The target was a translation initiation factor, or possibly one domain of it: MELSYSTDPDWCPKCKHLPCACQAKKKTTFTTGTGKVKMRREKRRGKDMVVVFETRMSKSNLSGLIKEIQKSCGAGGTVKGDTIEIQGDHRDKVEEILKSHGLKVTRAGG

The starting binder was a nanobody of 120 residues: EVQLAESGGGLVEPGGSLRLSCAASGRITWNYNLGWGRQAPGKQRELVATIDNYGNTAYVDSVKGRFTISRDNAKNTVYLQMNSLKPEDTAVYYCNAENGLIAYTEPVSWGQGTQVTVSS

Computed backbone of the complex, before any changes:
Amino acid sequence: MELSYSTDPDWCPKCKHLPCACQAKKKTTFTTGTGKVKMRREKRRGKDMVVVFETRMSKSNLSGLIKEIQKSCGAGGTVKGDTIEIQGDHRDKVEEILKSHGLKVTRAGG
Amino acid sequence: EVQLAESGGGLVEPGGSLRLSCAASGRITWNYNLGWGRQAPGKQRELVATIDNYGNTAYVDSVKGRFTISRDNAKNTVYLQMNSLKPEDTAVYYCNAENGLIAYTEPVSWGQGTQVTVSS
């Protein structure tokens, strides 16, 4: 395990960057994700769906992500707002894909 | 991983123009933003411009209106057109790749750099 720590005077313990990024503006309006997403299974008319939500991602990035997920899972899906819905219970595969892009995934339960 | 190779640096007079190119190879996927940073002698490297896979761009304020980033996805190449160059633009310019899904991460790859010198 590597500690995010430094005694360098330009190190910021709050944002854990060298140099400090606490006053940094968001890089762009088109890069909006926090690096964390949530995922749940839900049933609709008896059929499973995987919902990836609280993504904070742009529409363009969600469109790229759902194409990859659909191809990998062989399943239909749609983008709604900042969420992705995938037909079928593909939670393991969807999580694998999300993690491959450096995202942290929380499975939310009811 | 992503490999990045810059070209196009050189010596130019103030007010002049220069066009940088960066060829990206390796695991370039839809989610990468490409961009440029620069490092002047004795200073920290700063981000200059970024472009996503869809053509959205952003610039640091000091280059707005003078620099234009563009991208050819078929060639996996990103460009920086630098106009109205000033001596303070003198730096090593580095191409970078970053995770386009996370707003506040540092670039995951940098090229080796190309020198731009603005001097009479």
């Amino acid at each position: 395990m590597e500690l995010s720590y430094s005694t360098d005077p330009d190190w910021c313990p709050k944002c854990k960057h060298l140099p400090c990024a606490c006053q940094a503006k968001k890089k762009t309006t088109f890069t909006t994700g926090t690096g964390k997403v949530k995922m749940r299974r839900e049933k609709r008319r008896g059929k499973d769906m995987v919902v990836v939500f609280e993504t904070r991602m742009s529409k363009s990035n969600l469109s790229g992500l759902i194409k990859e997920i659909q191809k990998s899972c062989g399943a239909g899906g749609t983008v709604k707002g900042d969420t992705i819905e995938i037909q079928g219970d593909h939670r393991d595969k969807v999580e694998e894909i999300l993690k491959s892009h450096g995202l942290k995934v929380t499975r939310a339960g009811g | 991983e992503v490999q990045l190779a810059e070209s196009g640096g050189g010596l130019v007079e103030p007010g002049g123009s220069l066009r940088l190119s960066c060829a990206a190879s390796g695991r370039i996927t839809w989610n990468y933003n490409l961009g440029w940073g620069r490092q002047a002698p004795g200073k920290q490297r700063e981000l200059v411009a970024t472009i996503d896979n869809y053509g959205n761009t952003a610039y640091v304020d000091s280059v707005k209106g003078r620099f234009t980033i563009s991208r050819d996805n078929a060639k996996n190449t990103v460009y920086l057109q630098m106009n109205s160059l000033k001596p303070e633009d003198t730096a090593v310019y580095y191409c970078n790749a970053e995770n386009g899904l996370i707003a506040y991460t540092e670039p995951v790859s940098w090229g080796q750099g190309t020198q731009v010198t603005v001097s009479s």

Residues are numbered sequentially along each chain, rather than by an antibody scheme. Every structure and effect here was computed by a predictive model, not measured.

The site combined a target loop, running through F30 to G35, with a helix carrying S60, N61, L65 and E68, and a patch around the target's H101. All three of the nanobody's binding loops, CDR1 to CDR3, reached this surface.

The first mutant changed T to S at position 57 and I to D at position 102. In CDR2, T57 had grazed the target's F30, while I102 in CDR3 had rested against the target's G35 and L103. Following these mutations, the nanobody was predicted to bind far less tightly than the starting design. No reliable pose emerged, possibly because a charge was poorly suited to a nonpolar contact.

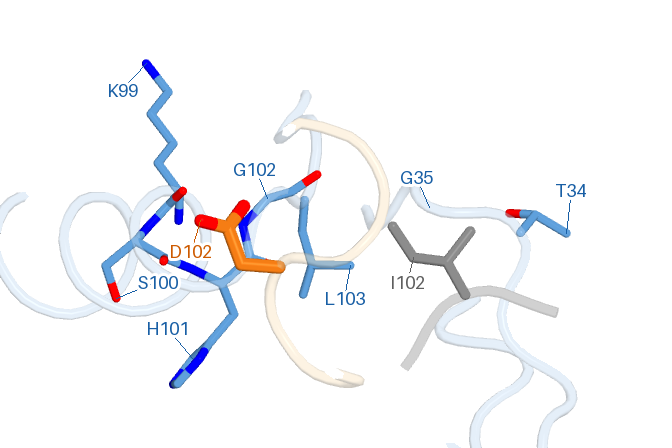
I to D at position 102, with the old side chain gray, the new one orange, and target residues including G35 and L103 blue. These views use one predicted model apiece and draw its polar contacts as dashes; the description keeps to bonds found in a majority of the models.

Next came D to L at position 52 and G to R at position 100. D52 in CDR2 had touched the target's F30, and the backbone of G100 in CDR3 had hydrogen-bonded to the target's N61. Computationally, this mutant bound very unfavorably compared with the current lead, still the starting design. It could not be placed with confidence, and arginine may have crowded the space where glycine sat.

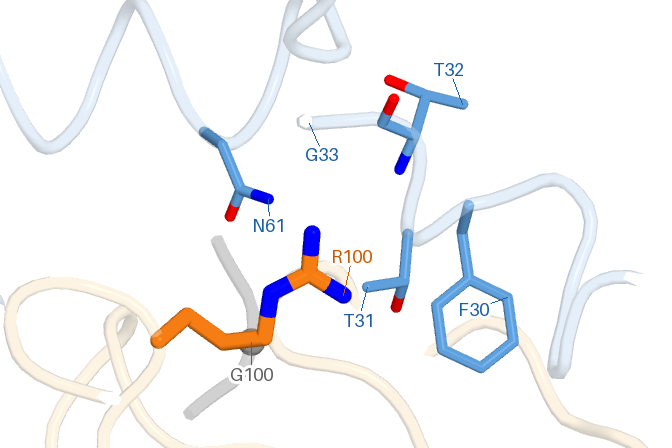
G to R at position 100, beside the target's F30 to G33 and N61.

Another mutant paired W to V at position 30 with I to L at position 102. W30 in CDR1 had lain against the target's N61, G64 and L65 and hydrogen-bonded to its E68, while I102 had met its G35 and L103. The prediction classed the pair as strongly affinity-reducing and gave no dependable pose. Valine lacks tryptophan's broad ring and hydrogen-bond donor, though leucine's different branching could also have mattered.

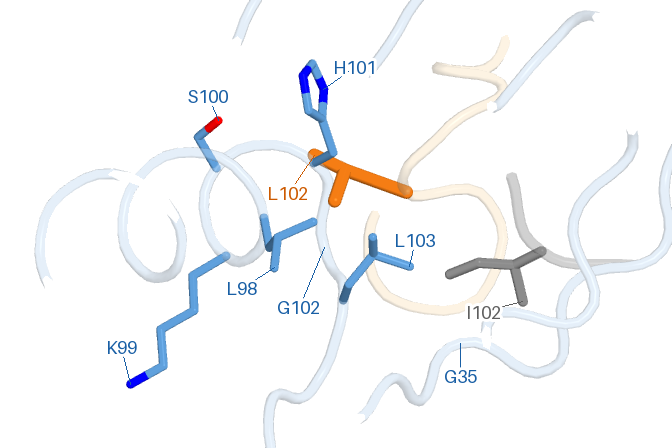
I to L at position 102, near the target's G35, G102 and L103.

Y to D at position 54, G to K at position 100 and Y to G at position 104 were tried together. Y54 in CDR2 had hydrogen-bonded to the backbone of the target's S60, G100 had bonded to its N61, and Y104 in CDR3 had leaned on its K25 and K26. Predicted binding dropped sharply. With no trustworthy pose, the loss of aromatic rings and the added bulk at position 100 both remained plausible causes.

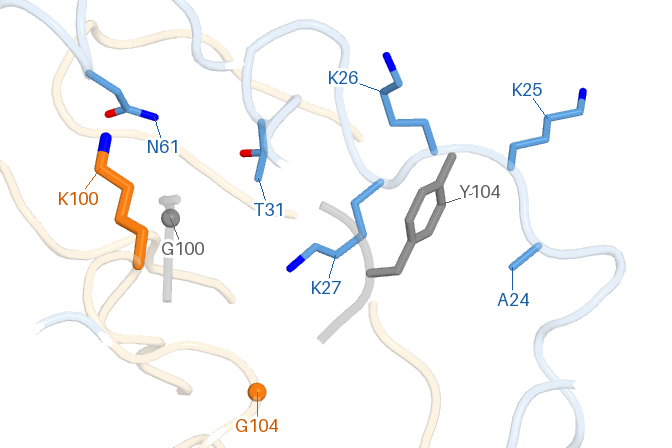
Y to G at position 104 and G to K at position 100, with the target's K25, K26 and N61.

The next pair was N to D at position 33 and E to L at position 98. N33 in CDR1 had hydrogen-bonded to the target's T31, and E98 in CDR3 had formed a salt bridge with its K27. Modelled binding was weaker. D33 only brushed the target's T32, L98 found no steady partner, and the nanobody shifted, taking D52 and N56 off the target's F30. New backbone bonds to the target's T32 apparently did not repay these losses.

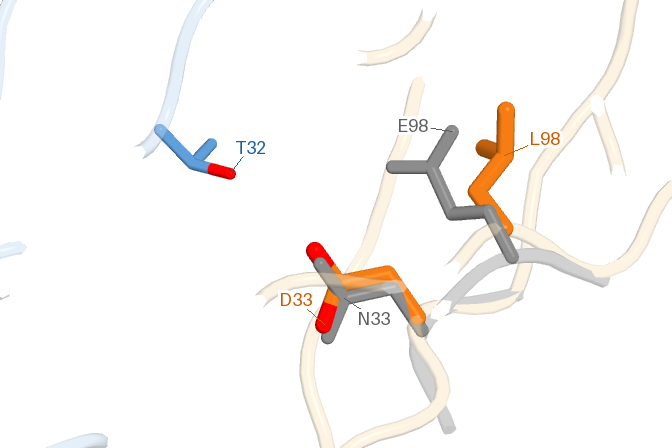
N to D at position 33 and E to L at position 98, with the target's T32.

A triple mutant changed N to S at position 31, G to L at position 100 and T to S at position 105. N31 had skimmed the target's H101, while the backbones of G100 and T105 had bonded to its N61 and K27, respectively. With these mutations, the nanobody was expected to bind much less tightly. No convincing pose was found. Leucine in place of glycine was the most drastic change, making it a reasonable suspect.

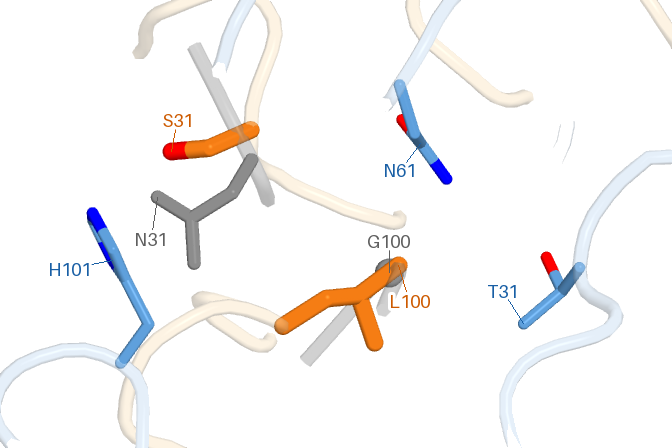
G to L at position 100 and N to S at position 31, with the target's T31, N61 and H101.

Then came Y to G at position 54, A to N at position 58 and G to P at position 100. The old residues had contacted the target's S60, T28 and N61, in that order. Computationally, this mutant compared very poorly with the current lead, and its placement was uncertain. Proline restricts the backbone and has no amide hydrogen, so it may have distorted CDR3, although the CDR2 mutations could have contributed.

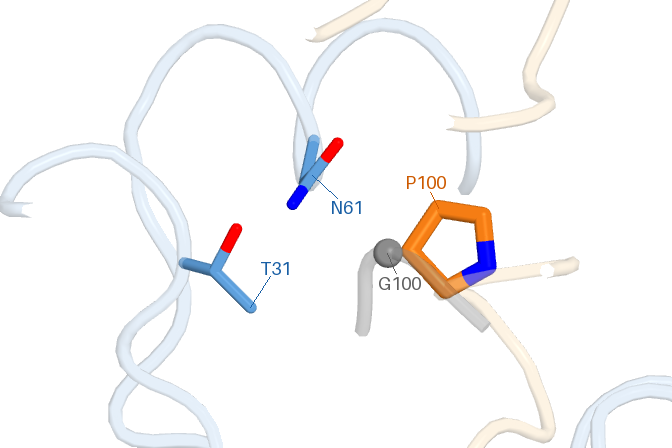
G to P at position 100, near the target's T31 and N61.

Y to D at position 59 was combined with Y to H at position 104. Y59 in CDR2 had made no lasting contact, whereas Y104 had rested on the target's K25 and K26. The prediction classed this mutant as affinity-enhancing, and it became the current lead with both mutations. D59 stayed off the target and H104 only grazed its K27, but in the shifted pose I102 also reached its G102. A smaller residue at position 104 may have let CDR3 settle differently, though neither mutation was tested alone.

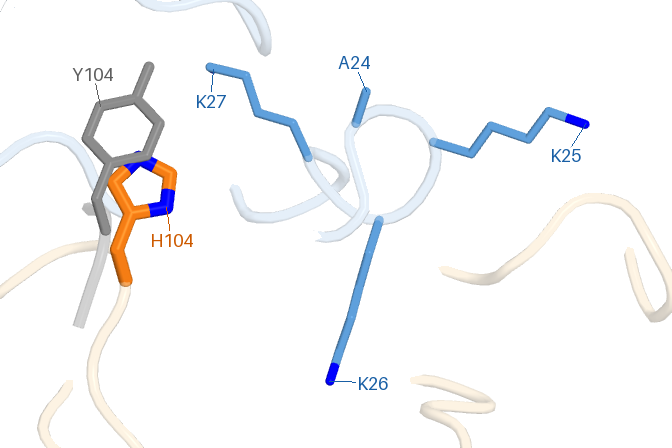
Y to H at position 104, alongside the target's A24 to K27.

On that background came N to I at position 33 and I to S at position 102. N33 had touched the target's F30 and bonded to its T31, while I102 had covered its G35, G102 and L103. Computed binding fell steeply. I33 kept both neighbors without the hydrogen bond, and S102 traded its packing for a bond to the backbone of the target's H101. The pose moved, and A103 lost its backbone bond to the target's G33. Each position probably preferred its original polarity.

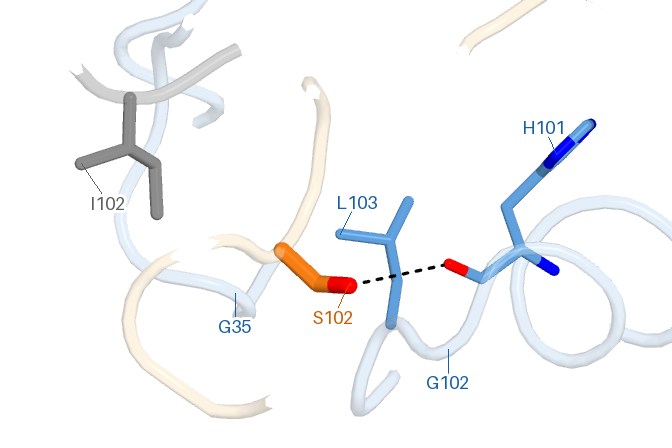
I to S at position 102, among the target's G35, H101, G102 and L103.

Another mutant carried W to Y at position 30, N to K at position 33 and I to N at position 102. W30 had gripped the target's helix, N33 its F30 and T31, and I102 the patch around its L103. Predicted binding was much weaker, and no pose could be trusted. Disturbing all these anchors together may have left too little to orient the nanobody.

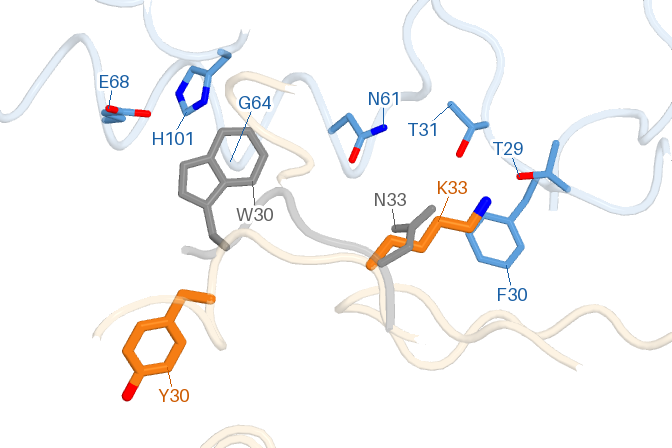
W to Y at position 30 and N to K at position 33, with the target's F30, T31, G64 and E68.

D to E at position 59 came with L to I at position 101. D59 had had no steady partner, and L101 in CDR3 had nestled against the target's N61 and H101. After these mutations, the nanobody was predicted to bind less tightly. I101 met the target's M57 and H101 and made a backbone bond to its G33, while the shifted N33 left its F30. Those contacts did not clearly explain the decline.

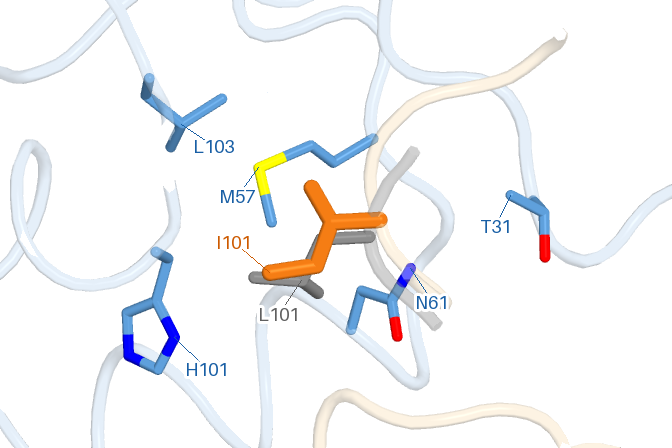
L to I at position 101, near the target's M57, N61 and H101.

Next were Y to N at position 54, I to T at position 102 and H to W at position 104. Y54 had held the target's S60, I102 had covered its G35, G102 and L103, and H104 had brushed its K27. Computationally, the mutant bound far less favorably than the current lead. N54 bonded to the target's S60, T102 kept the same neighbors, and W104 engaged the target's G33 and T34. However, N33 lost the target's F30 and T31, suggesting that the new contacts came with a costly repositioning.

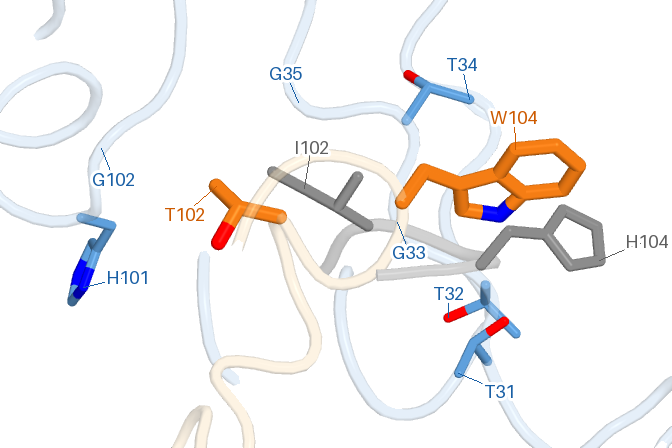
I to T at position 102 and H to W at position 104, with the target's G33, T34, G35 and G102.

A further mutant changed T to V at position 50, I to A at position 51 and H to G at position 104. In CDR2, T50 had pressed on the target's F30 and I51 had just reached it, while H104 had grazed the target's K27. This combination was predicted to be affinity-enhancing, and all three mutations passed into the current lead. The pose shifted, with V50 lightly touching the target's T28 and F30, G104 skimming its K25, and A51 making no steady contact. These sparser contacts did not explain the gain, though glycine may have eased strain in CDR3.

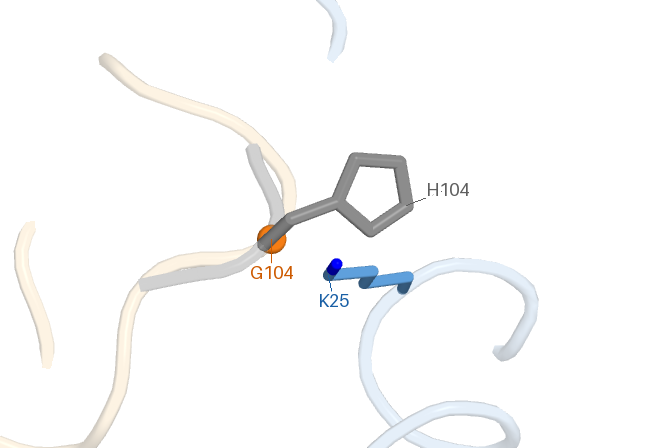
H to G at position 104, beside the target's K25.

From there, G to R at position 100 was paired with A to S at position 103. G100 had bonded to the target's N61, and A103 had sat against its T31 and T32 with a backbone bond to its G33. Modelled binding dropped a long way. R100 hydrogen-bonded to the target's F30, T32 and N61, and S103 to its G33, but the alanine's packing vanished and I102 slipped off the target's L103. Extra hydrogen bonds seemingly could not replace a close fit.

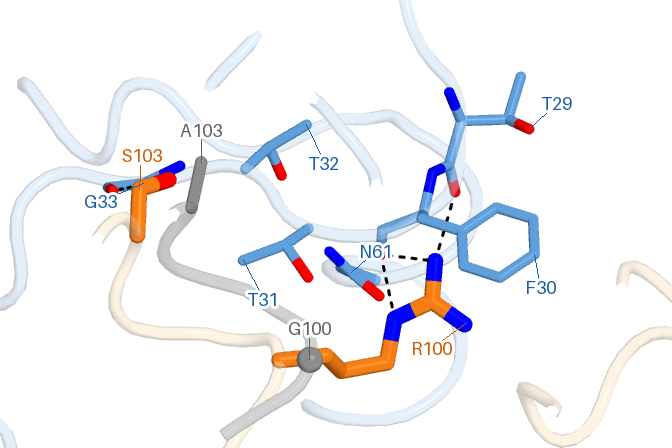
A to S at position 103 and G to R at position 100, with the target's F30 to G33 and N61.

T to I at position 57 was tried with E to N at position 106. T57 had lightly touched the target's F30, and E106 in CDR3 had made no stable contact. Computed binding was far weaker. Neither position changed partners, but the pose moved and both N33 and A103 lost the target's T31. The effect was probably indirect, perhaps through loop shape or the loss of a negative charge facing a lysine-rich target.

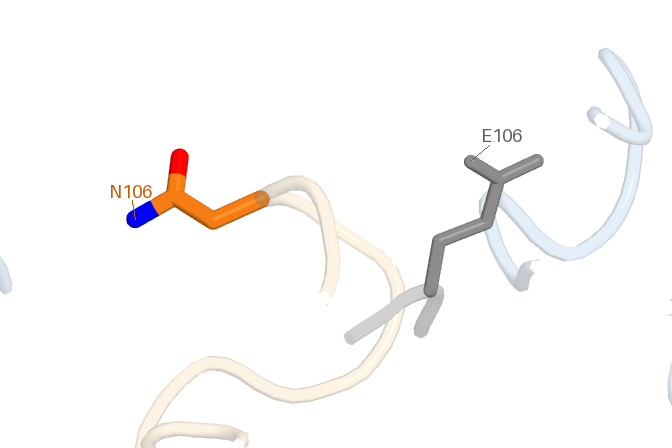
E to N at position 106, with no target residue near enough to be drawn.

Another combination was W to Q at position 30, A to H at position 58 and G to W at position 104. W30 had contacted the target's G64, L65, E68 and H101, A58 its T28 and F30, and G104, faintly, its K25. Following these mutations, the nanobody was expected to bind far less tightly. No reliable pose resulted, possibly because an aromatic anchor was removed while two small residues became bulky.

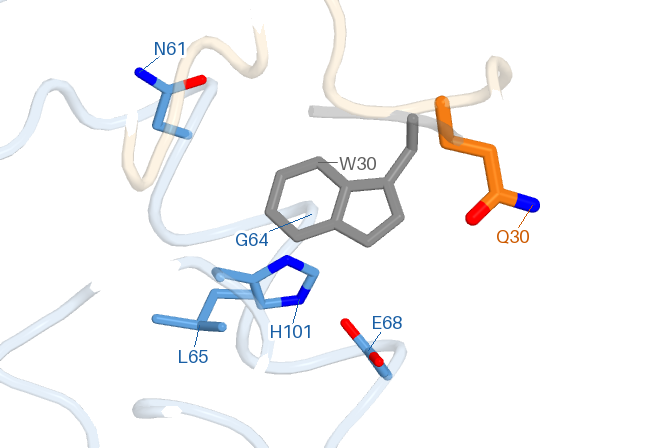
W to Q at position 30, facing the target's G64, L65, E68 and H101.

G to I at position 100 was paired with L to S at position 101. Both old residues had engaged the target's N61, and L101 had also rested on its H101. Computationally, this mutant bound very unfavorably compared with the current lead, and its pose was unresolved. It may have added bulk where room was scarce and removed it where packing helped.

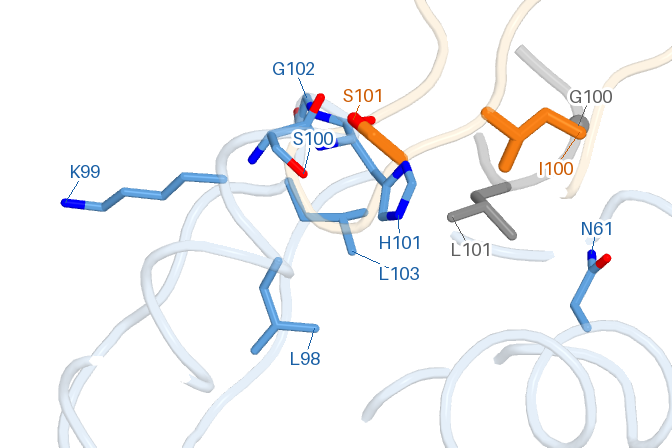
L to S at position 101 and G to I at position 100, near the target's N61 and H101.

The best design overall carried V50, A51, D59 and G104, and was predicted to bind more tightly than the start: EVQLAESGGGLVEPGGSLRLSCAASGRITWNYNLGWGRQAPGKQRELVAVADNYGNTADVDSVKGRFTISRDNAKNTVYLQMNSLKPEDTAVYYCNAENGLIAGTEPVSWGQGTQVTVSS

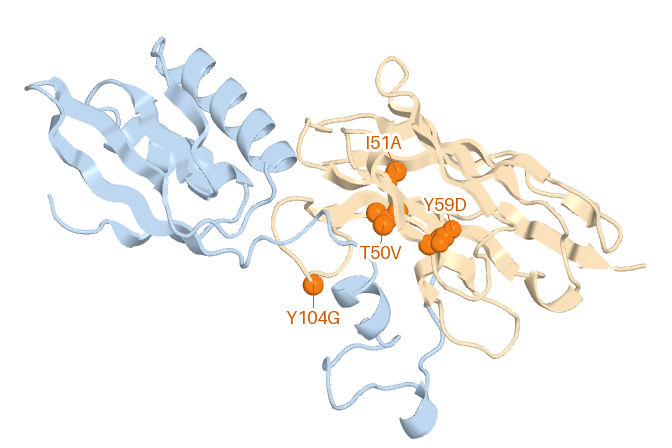
The final complex, with the target pale blue, the binder pale orange, and side chains that differ from the start as orange spheres.

The predictions favored a binder that kept its central contacts. In CDR1, that meant a large, hydrogen-bonding aromatic, W30, on the target's helix and a neutral amide, N33, at the target's T31. In CDR2, D52, N56 and a small A58 gathered around the target's F30, with Y54 on its S60. CDR3 did best with glycine at position 100, hydrophobic L101 and I102 against the target's H101 and L103, and a compact A103 whose backbone paired with the target's G33.

Both predicted gains included a smaller residue at position 104, alongside changes in CDR2. Every mutant that replaced W30, N33, G100, L101 or I102 fared worse, although none isolated a single mutation. On that evidence, the predictions favored trimming the edge of the interface while avoiding a side chain at position 100, polar residues at position 102, and new hydrogen bonds gained at the expense of existing packing.